Student: This target, bacterial single-stranded DNA-binding protein, ends in a phenylalanine, an aromatic ring at the tip of an acidic tail. Its sequence is: MSINKVILIGRLGGDPETRYMQNGDAVTNINLATAETWKNQNGEKQEKTEWHRCTFYRKLAEIAGEYLKKGSLIYVEGKLETRKWTDKNGIERYTTGIIVNEMKMLGSKPAEQSNAAAQPKNDTSNPQSNAPQAGSGFDDFEDDIPF

The starting binder, a 94-residue minibinder with three helices, is: GEEELKKNLLEAAESILKSLEELVRMLRREDREAREKGDMELVREIREFYRRKYREYLRVYKEVLEIARENGFTKLYRRIRRMYKRFMRYMRAQ

How do they meet?

Tutor: Binder helices 1 and 2 lie across the target's strands, around I7, Y75 and L106. Helices 2 and 3 meet target F141, and the tail brings its terminal F147 between helices 1 and 2. All structures and binding outcomes here are computed, with no experiment behind them. Each design is compared with the reference, the best so far.

Student: Binder A12 rests on target Y75, I16 on target I7 and Y75, and F87 on target I145. Does A12E+I16K+F87W bring stronger binding?

Tutor: No, predicted binding weakens greatly, and no reliable pose emerges. Charges placed against a hydrophobic patch are a plausible cause, though the bulkier tryptophan may contribute.

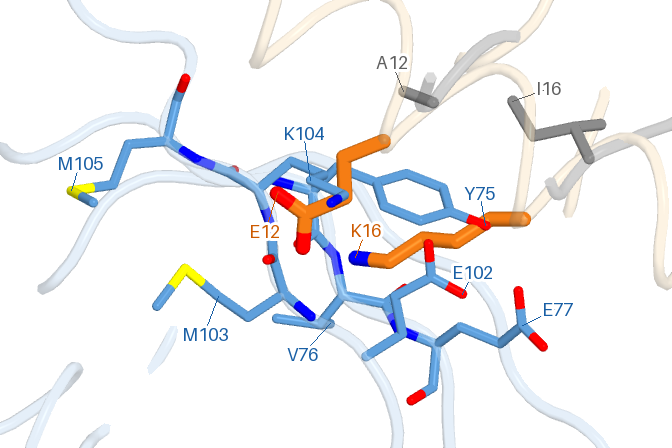
A12E+I16K is laid onto the earlier pose near target Y75, E77 and E102, with old side chains gray, new ones orange and target residues blue. In every panel, a dashed line is a polar contact in that particular model; only those that persist from model to model count as bonds in the text.

Student: Binder E11 forms a salt bridge with target K104, L58 contacts target F141, and R69 grazes target P132 and A134. After E11P+L58F+R69K, does the binder attach better?

Tutor: No, it is predicted to attach far less well, with no trustworthy pose. Proline removes the charge and tends to disrupt helices, making it my main suspect.

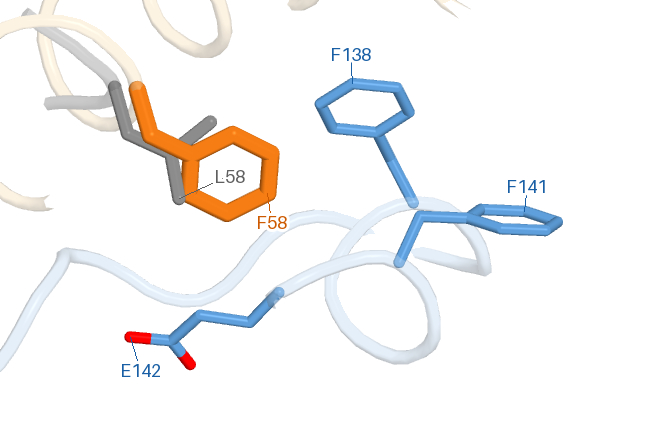
L58F is shown with target F138, F141 and E142.

Student: Binder E2 has no steady contact, while N8 touches target K104 and hydrogen-bonds to the backbone of target M105. Does E2L+N8G raise, lower or preserve binding?

Tutor: It lowers predicted binding sharply, leaving the pose uncertain. Glycine lacks a side chain for that hydrogen bond and loosens helices, so N8G is the likelier cause.

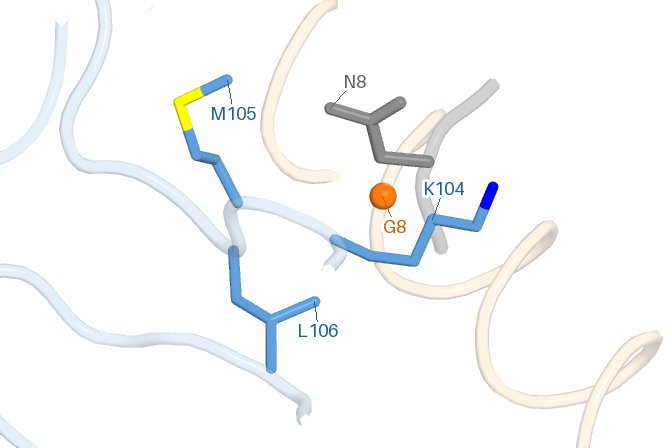
N8G is shown with target K104, M105 and L106.

Student: Binder A93, near the end of helix 3, makes no lasting target contact. Should A93S go into affinity maturation?

Tutor: It is optional; predicted binding seems unaffected. Serine stays off the target too, and the starting design remains the reference.

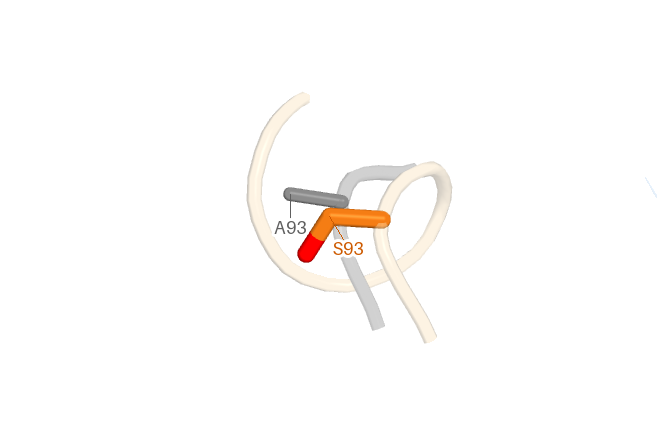
A93S is shown with no target residue close enough to draw.

Student: Binder L23 touches target I3, E63 brushes target I9, and L65 contacts target F138 and F141. Does L23V+E63Q+L65V bind more strongly than the reference?

Tutor: Yes, stronger binding is predicted, and this becomes the reference. The valines keep their partners, Q63 settles against target I9, and binder E22 gains a salt bridge with target K5. Neutral glutamine may suit an isoleucine neighbour better than glutamate does, but the credit belongs to the set.

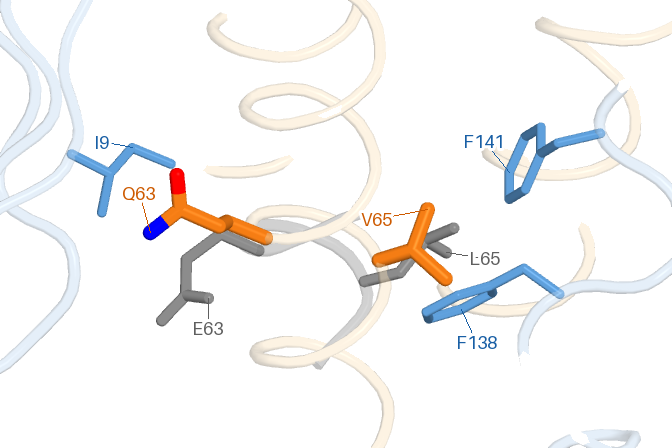
L65V and E63Q are shown with target I9, F138 and F141.

Student: Binder Y57, in helix 2, leans on target I7. After Y57R, does the binder attach better?

Tutor: Yes, it is predicted to attach far better, so Y57R is carried forward. Arginine keeps the I7 contact and hydrogen-bonds to the backbone of target K5, probably because it combines a long aliphatic stem with a polar tip. The pose also shifts, with binder S15 trading target E102 for E77, so the gain may extend beyond one bond.

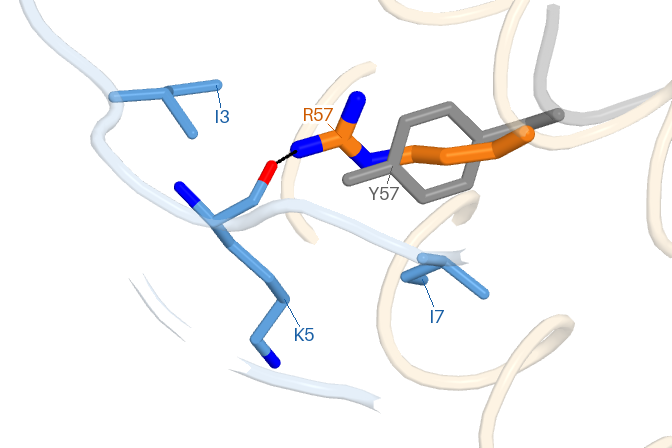
Y57R is shown with target I3, K5 and I7.

Student: Binder L5 contacts target L106, S19 skims target K5 and I7, and R51 touches target I145. Does L5F+S19Q+R51F raise, lower or preserve binding?

Tutor: It lowers predicted binding greatly. F5 keeps L106, Q19 reaches target I7 and E77, and F51 adds target F147. However, binder E22 loses its salt bridge and E30 its hydrogen bond to target M1. Added bulk may disturb the fit, though the contacts identify no single cause.

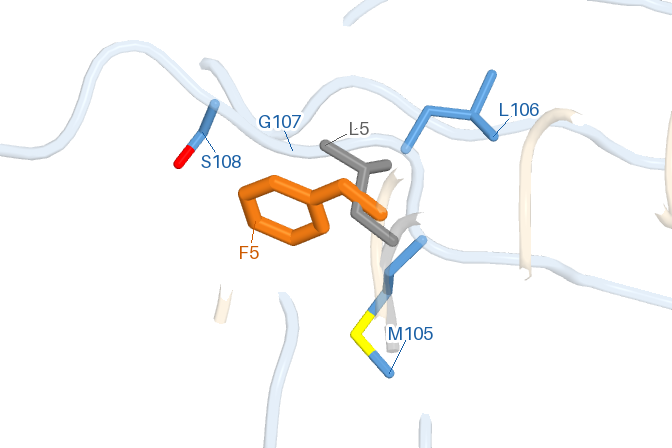
L5F is shown with target M105, L106, G107 and S108.

Student: Binder F49 touches target M1, E70 has no steady partner, and R92 pairs with target E142. Should F49T+E70I+R92L go into maturation?

Tutor: It is optional, with little predicted change, and the reference stays. T49 and I70 sit off the target, while L92 swaps the salt bridge for contact with target P146. The lost contacts seem dispensable or compensated.

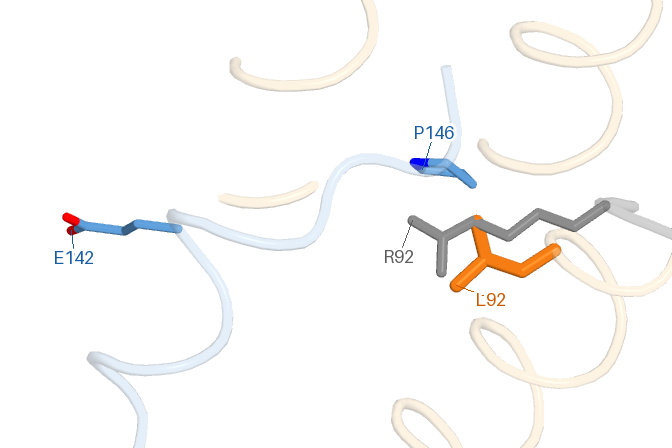
R92L is shown with target E142 and P146.

Student: Binder V24 contacts target I145 and P146, R55 grazes target D143 and D144, and R57 meets target I7 and the K5 backbone. Does V24I+R55K+R57W strengthen binding?

Tutor: No, modelled binding weakens greatly. I24 only brushes target F147, and K55 loses contact. W57 lies against K5 and I7 without the backbone hydrogen bond. That fits a preference for arginine over aromatic rings here, though the other substitutions may contribute.

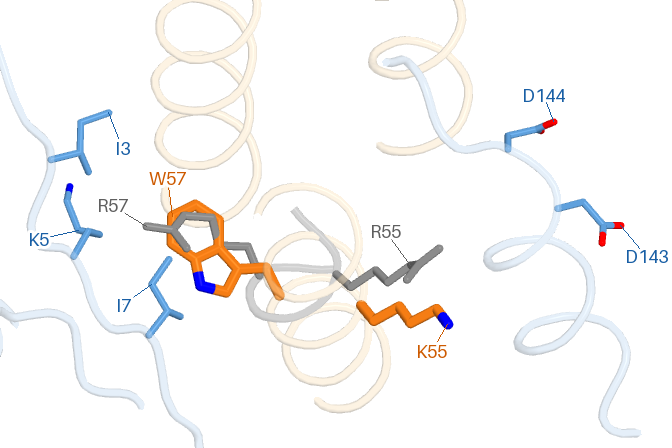
R57W and R55K are shown with target I3, K5, I7, D143 and D144.

Student: Binder S15 hydrogen-bonds to target E77, and L27 contacts target I145 and F147. After S15R+L27F, does the binder attach better?

Tutor: Yes, it attaches better in the prediction and becomes the reference. R15 forms salt bridges with target E77 and E102, while F27 lies against F147, which binder V24 and Y50 now touch too. A positive charge beside glutamates and a ring beside a ring both make sense, but their shares cannot be separated.

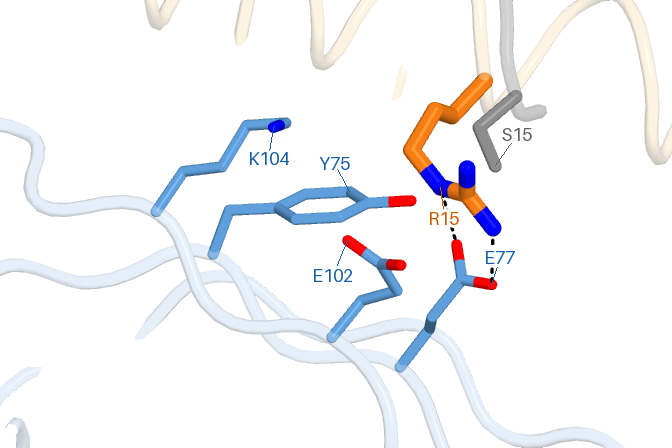
S15R is shown with target Y75, E77, E102 and K104.

Student: Binder R51 contacts target I145 and F147 and hydrogen-bonds to the latter's backbone. Does R51V raise, lower or preserve binding?

Tutor: It preserves predicted binding and is not carried forward. Valine keeps the nonpolar contacts without the hydrogen bond, while binder R28 gains one to the backbone of target P146. Packing may matter more than charge here.

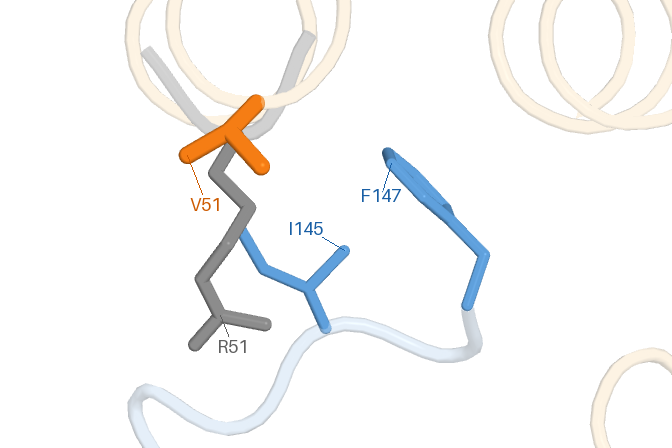
R51V is shown with target I145 and F147.

Student: Binder E45 skims target M1, F49 touches target M1 and S2, and V60 sits on target I7, L8 and I9. Should E45A+F49L+V60E go into maturation?

Tutor: No, it seems to undermine predicted binding severely. A45 and L49 lose contact, and the pose shifts. E60 keeps I7 and hydrogen-bonds to the I9 backbone, but puts a charge on a hydrophobic strand. I suspect that most, since an earlier design tolerates losing F49.

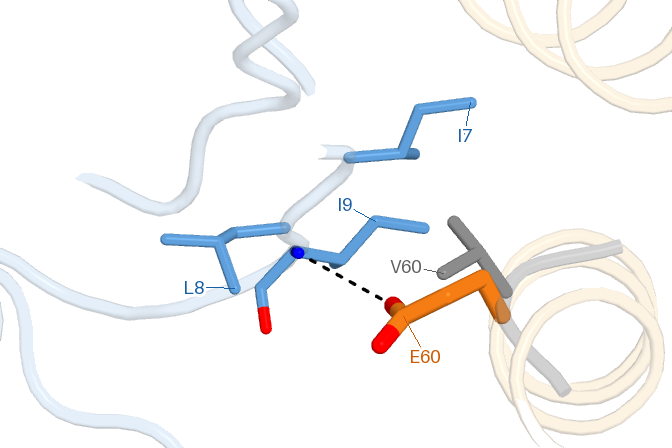
V60E is shown with target I7, L8 and I9.

Student: Binder E11 pairs with target K104, S19 lightly touches target K5 and I7, and V60 covers target I7 through I9. Does E11D+S19W+V60M bring stronger binding?

Tutor: No, computed binding is much weaker. D11 retains the salt bridge, W19 presses on K5 and I7, and M60 adds target Y75. Yet binder E22 loses target K5, and binder E30 and I46 lose target M1. The larger side chains may push helices out of position.

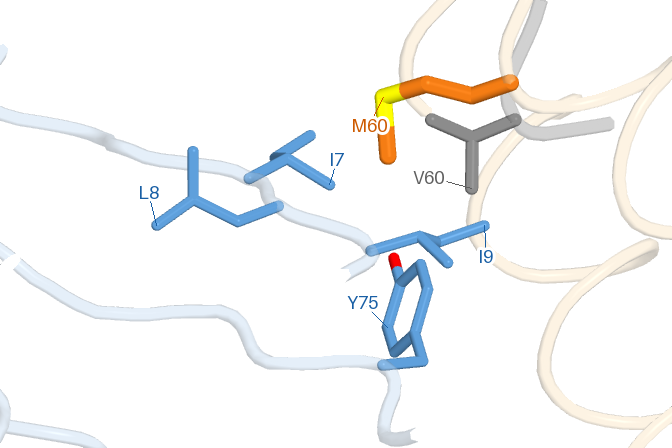
V60M is shown with target I7, L8, I9 and Y75.

Student: Binder A12 and I16 both rest on target Y75. After A12D+I16R, does the binder attach better?

Tutor: No, it is expected to attach far less well, and no dependable pose appears. This echoes A12E+I16K without a substitution at 87, suggesting that the tyrosine needs nonpolar cover from at least one of these positions.

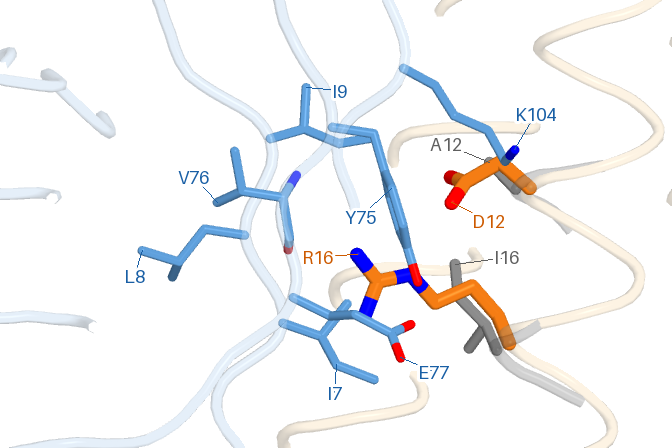
A12D+I16R is laid onto the earlier pose near target I7, Y75, E77 and K104.

Student: Binder F49 touches target M1 and S2, V60 contacts target I7 through I9, and Y61 meets target F141. Does F49N+V60M+Y61W raise, lower or preserve binding?

Tutor: It lowers predicted binding greatly. N49 loses contact, M60 again adds target Y75, and W61 hardly reaches F141. The pose shifts, and binder R15 loses its salt bridge to target E102. Position 60 may need a compact nonpolar residue, although it never changes alone.

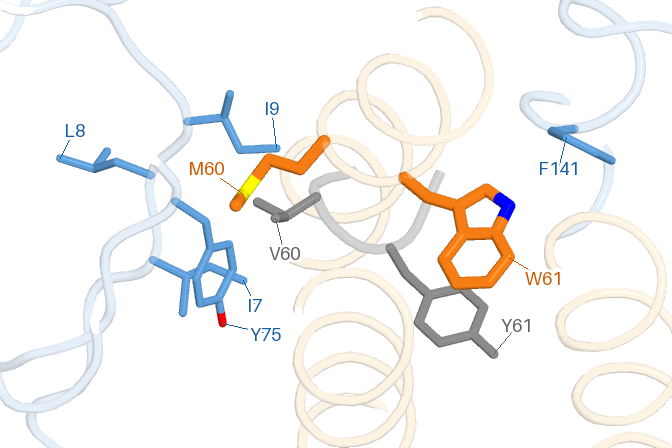
V60M and Y61W are shown with target I7, I9, Y75 and F141.

Student: Binder R59 has no steady target contact in the reference. Should R59H go into maturation?

Tutor: It is optional; modelled binding seems unaffected, and the reference stands. Histidine also stays clear of the target, which probably explains the tolerance.

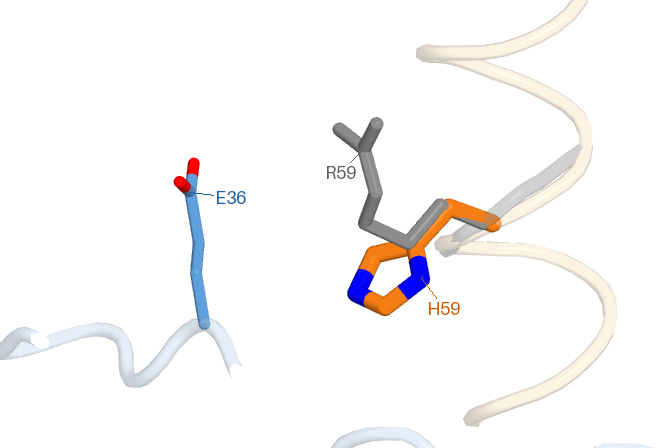
R59H is shown with target E36.

Student: Binder L5 touches target L106, R51 holds target I145 and F147, and Y84 contacts target F141 and hydrogen-bonds to the D144 backbone. Does L5R+R51K+Y84E strengthen binding?

Tutor: No, predicted binding weakens drastically, without a credible pose. Position 51 tolerates valine, so I suspect the new charges more: R5 would face a leucine, and E84 would replace a ring beside the acidic tail.

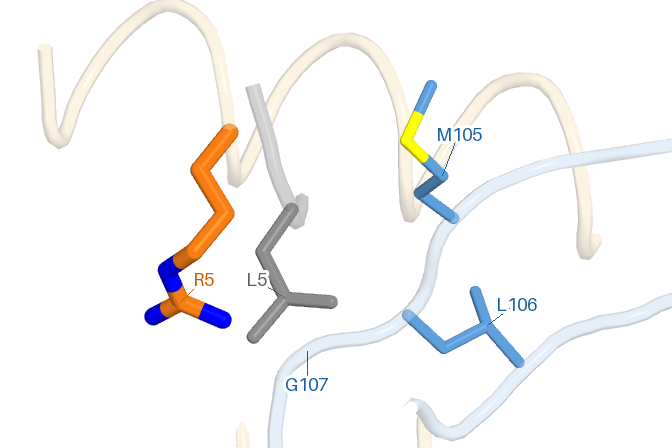
L5R is laid onto the earlier pose near target M105, L106 and G107.

Student: Binder L5 contacts target L106, V24 target F147, and K53 target I3. After L5W+V24I+K53Q, does the binder attach better?

Tutor: No, the prediction is about as before, so the reference stays. W5 adds target G107, I24 adds target P146, and Q53 keeps I3. These gains may offset the loss of binder R15's salt bridge to target E102 and R57's backbone hydrogen bond. Position 5 apparently has room for a ring, so bulk there is an unlikely explanation for the L5F+S19Q+R51F result.

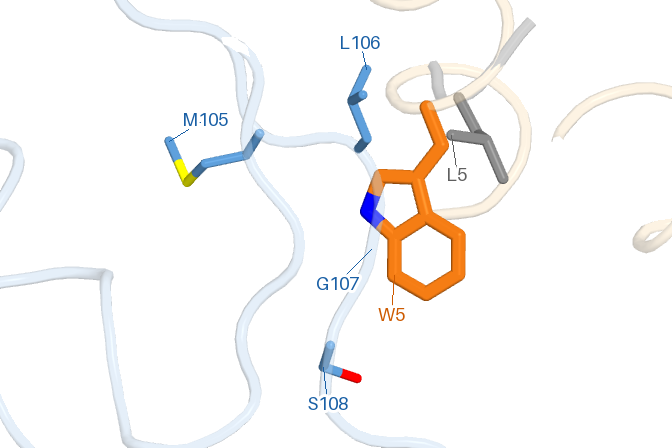
L5W is shown with target M105, L106, G107 and S108.

Student: Which design is best overall?

Tutor: The one carrying S15R+L23V+L27F+Y57R+E63Q+L65V. It is predicted to bind far better than the start, with a confidently modelled interface. Its sequence is: GEEELKKNLLEAAERILKSLEEVVRMFRREDREAREKGDMELVREIREFYRRKYRERLRVYKQVVEIARENGFTKLYRRIRRMYKRFMRYMRAQ

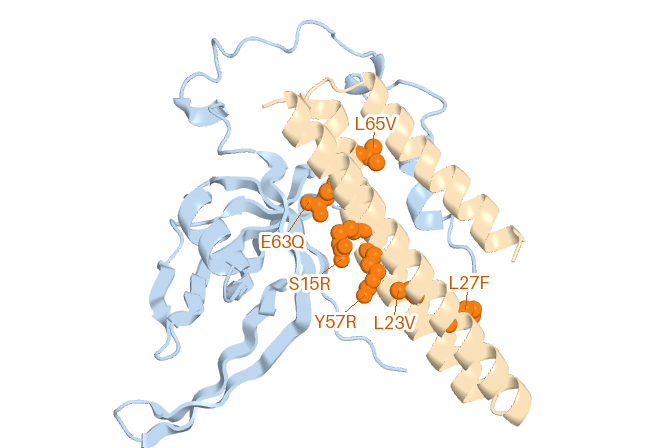
The final complex shows the target in pale blue, the binder in pale orange and side chains that differ from the start as orange spheres.

Student: What does this target want from a binder?

Tutor: Along the strands, the predictions favor nonpolar binder residues at 12 and 16 over target Y75, at 5 against target L106, and a compact valine at 60 on target I7 through I9. Around these, they favor polar partners: N8 for the target M105 backbone, an acid at 11 for target K104, arginine at 15 for target E77 and E102, and arginine at 57 for the target K5 backbone. Only Y57R shows a gain on its own.

For the tail, they favor hydrophobic and aromatic cover, with binder V24, F27 and Y50 around target F147, and L58, Y61 and Y84 around target F141. They disfavor charges on the hydrophobic patches, proline or glycine in helix 1's contact face, and larger residues at 19 or 60, though these warnings come from combined substitutions. Extra contacts alone do not ensure better predicted binding.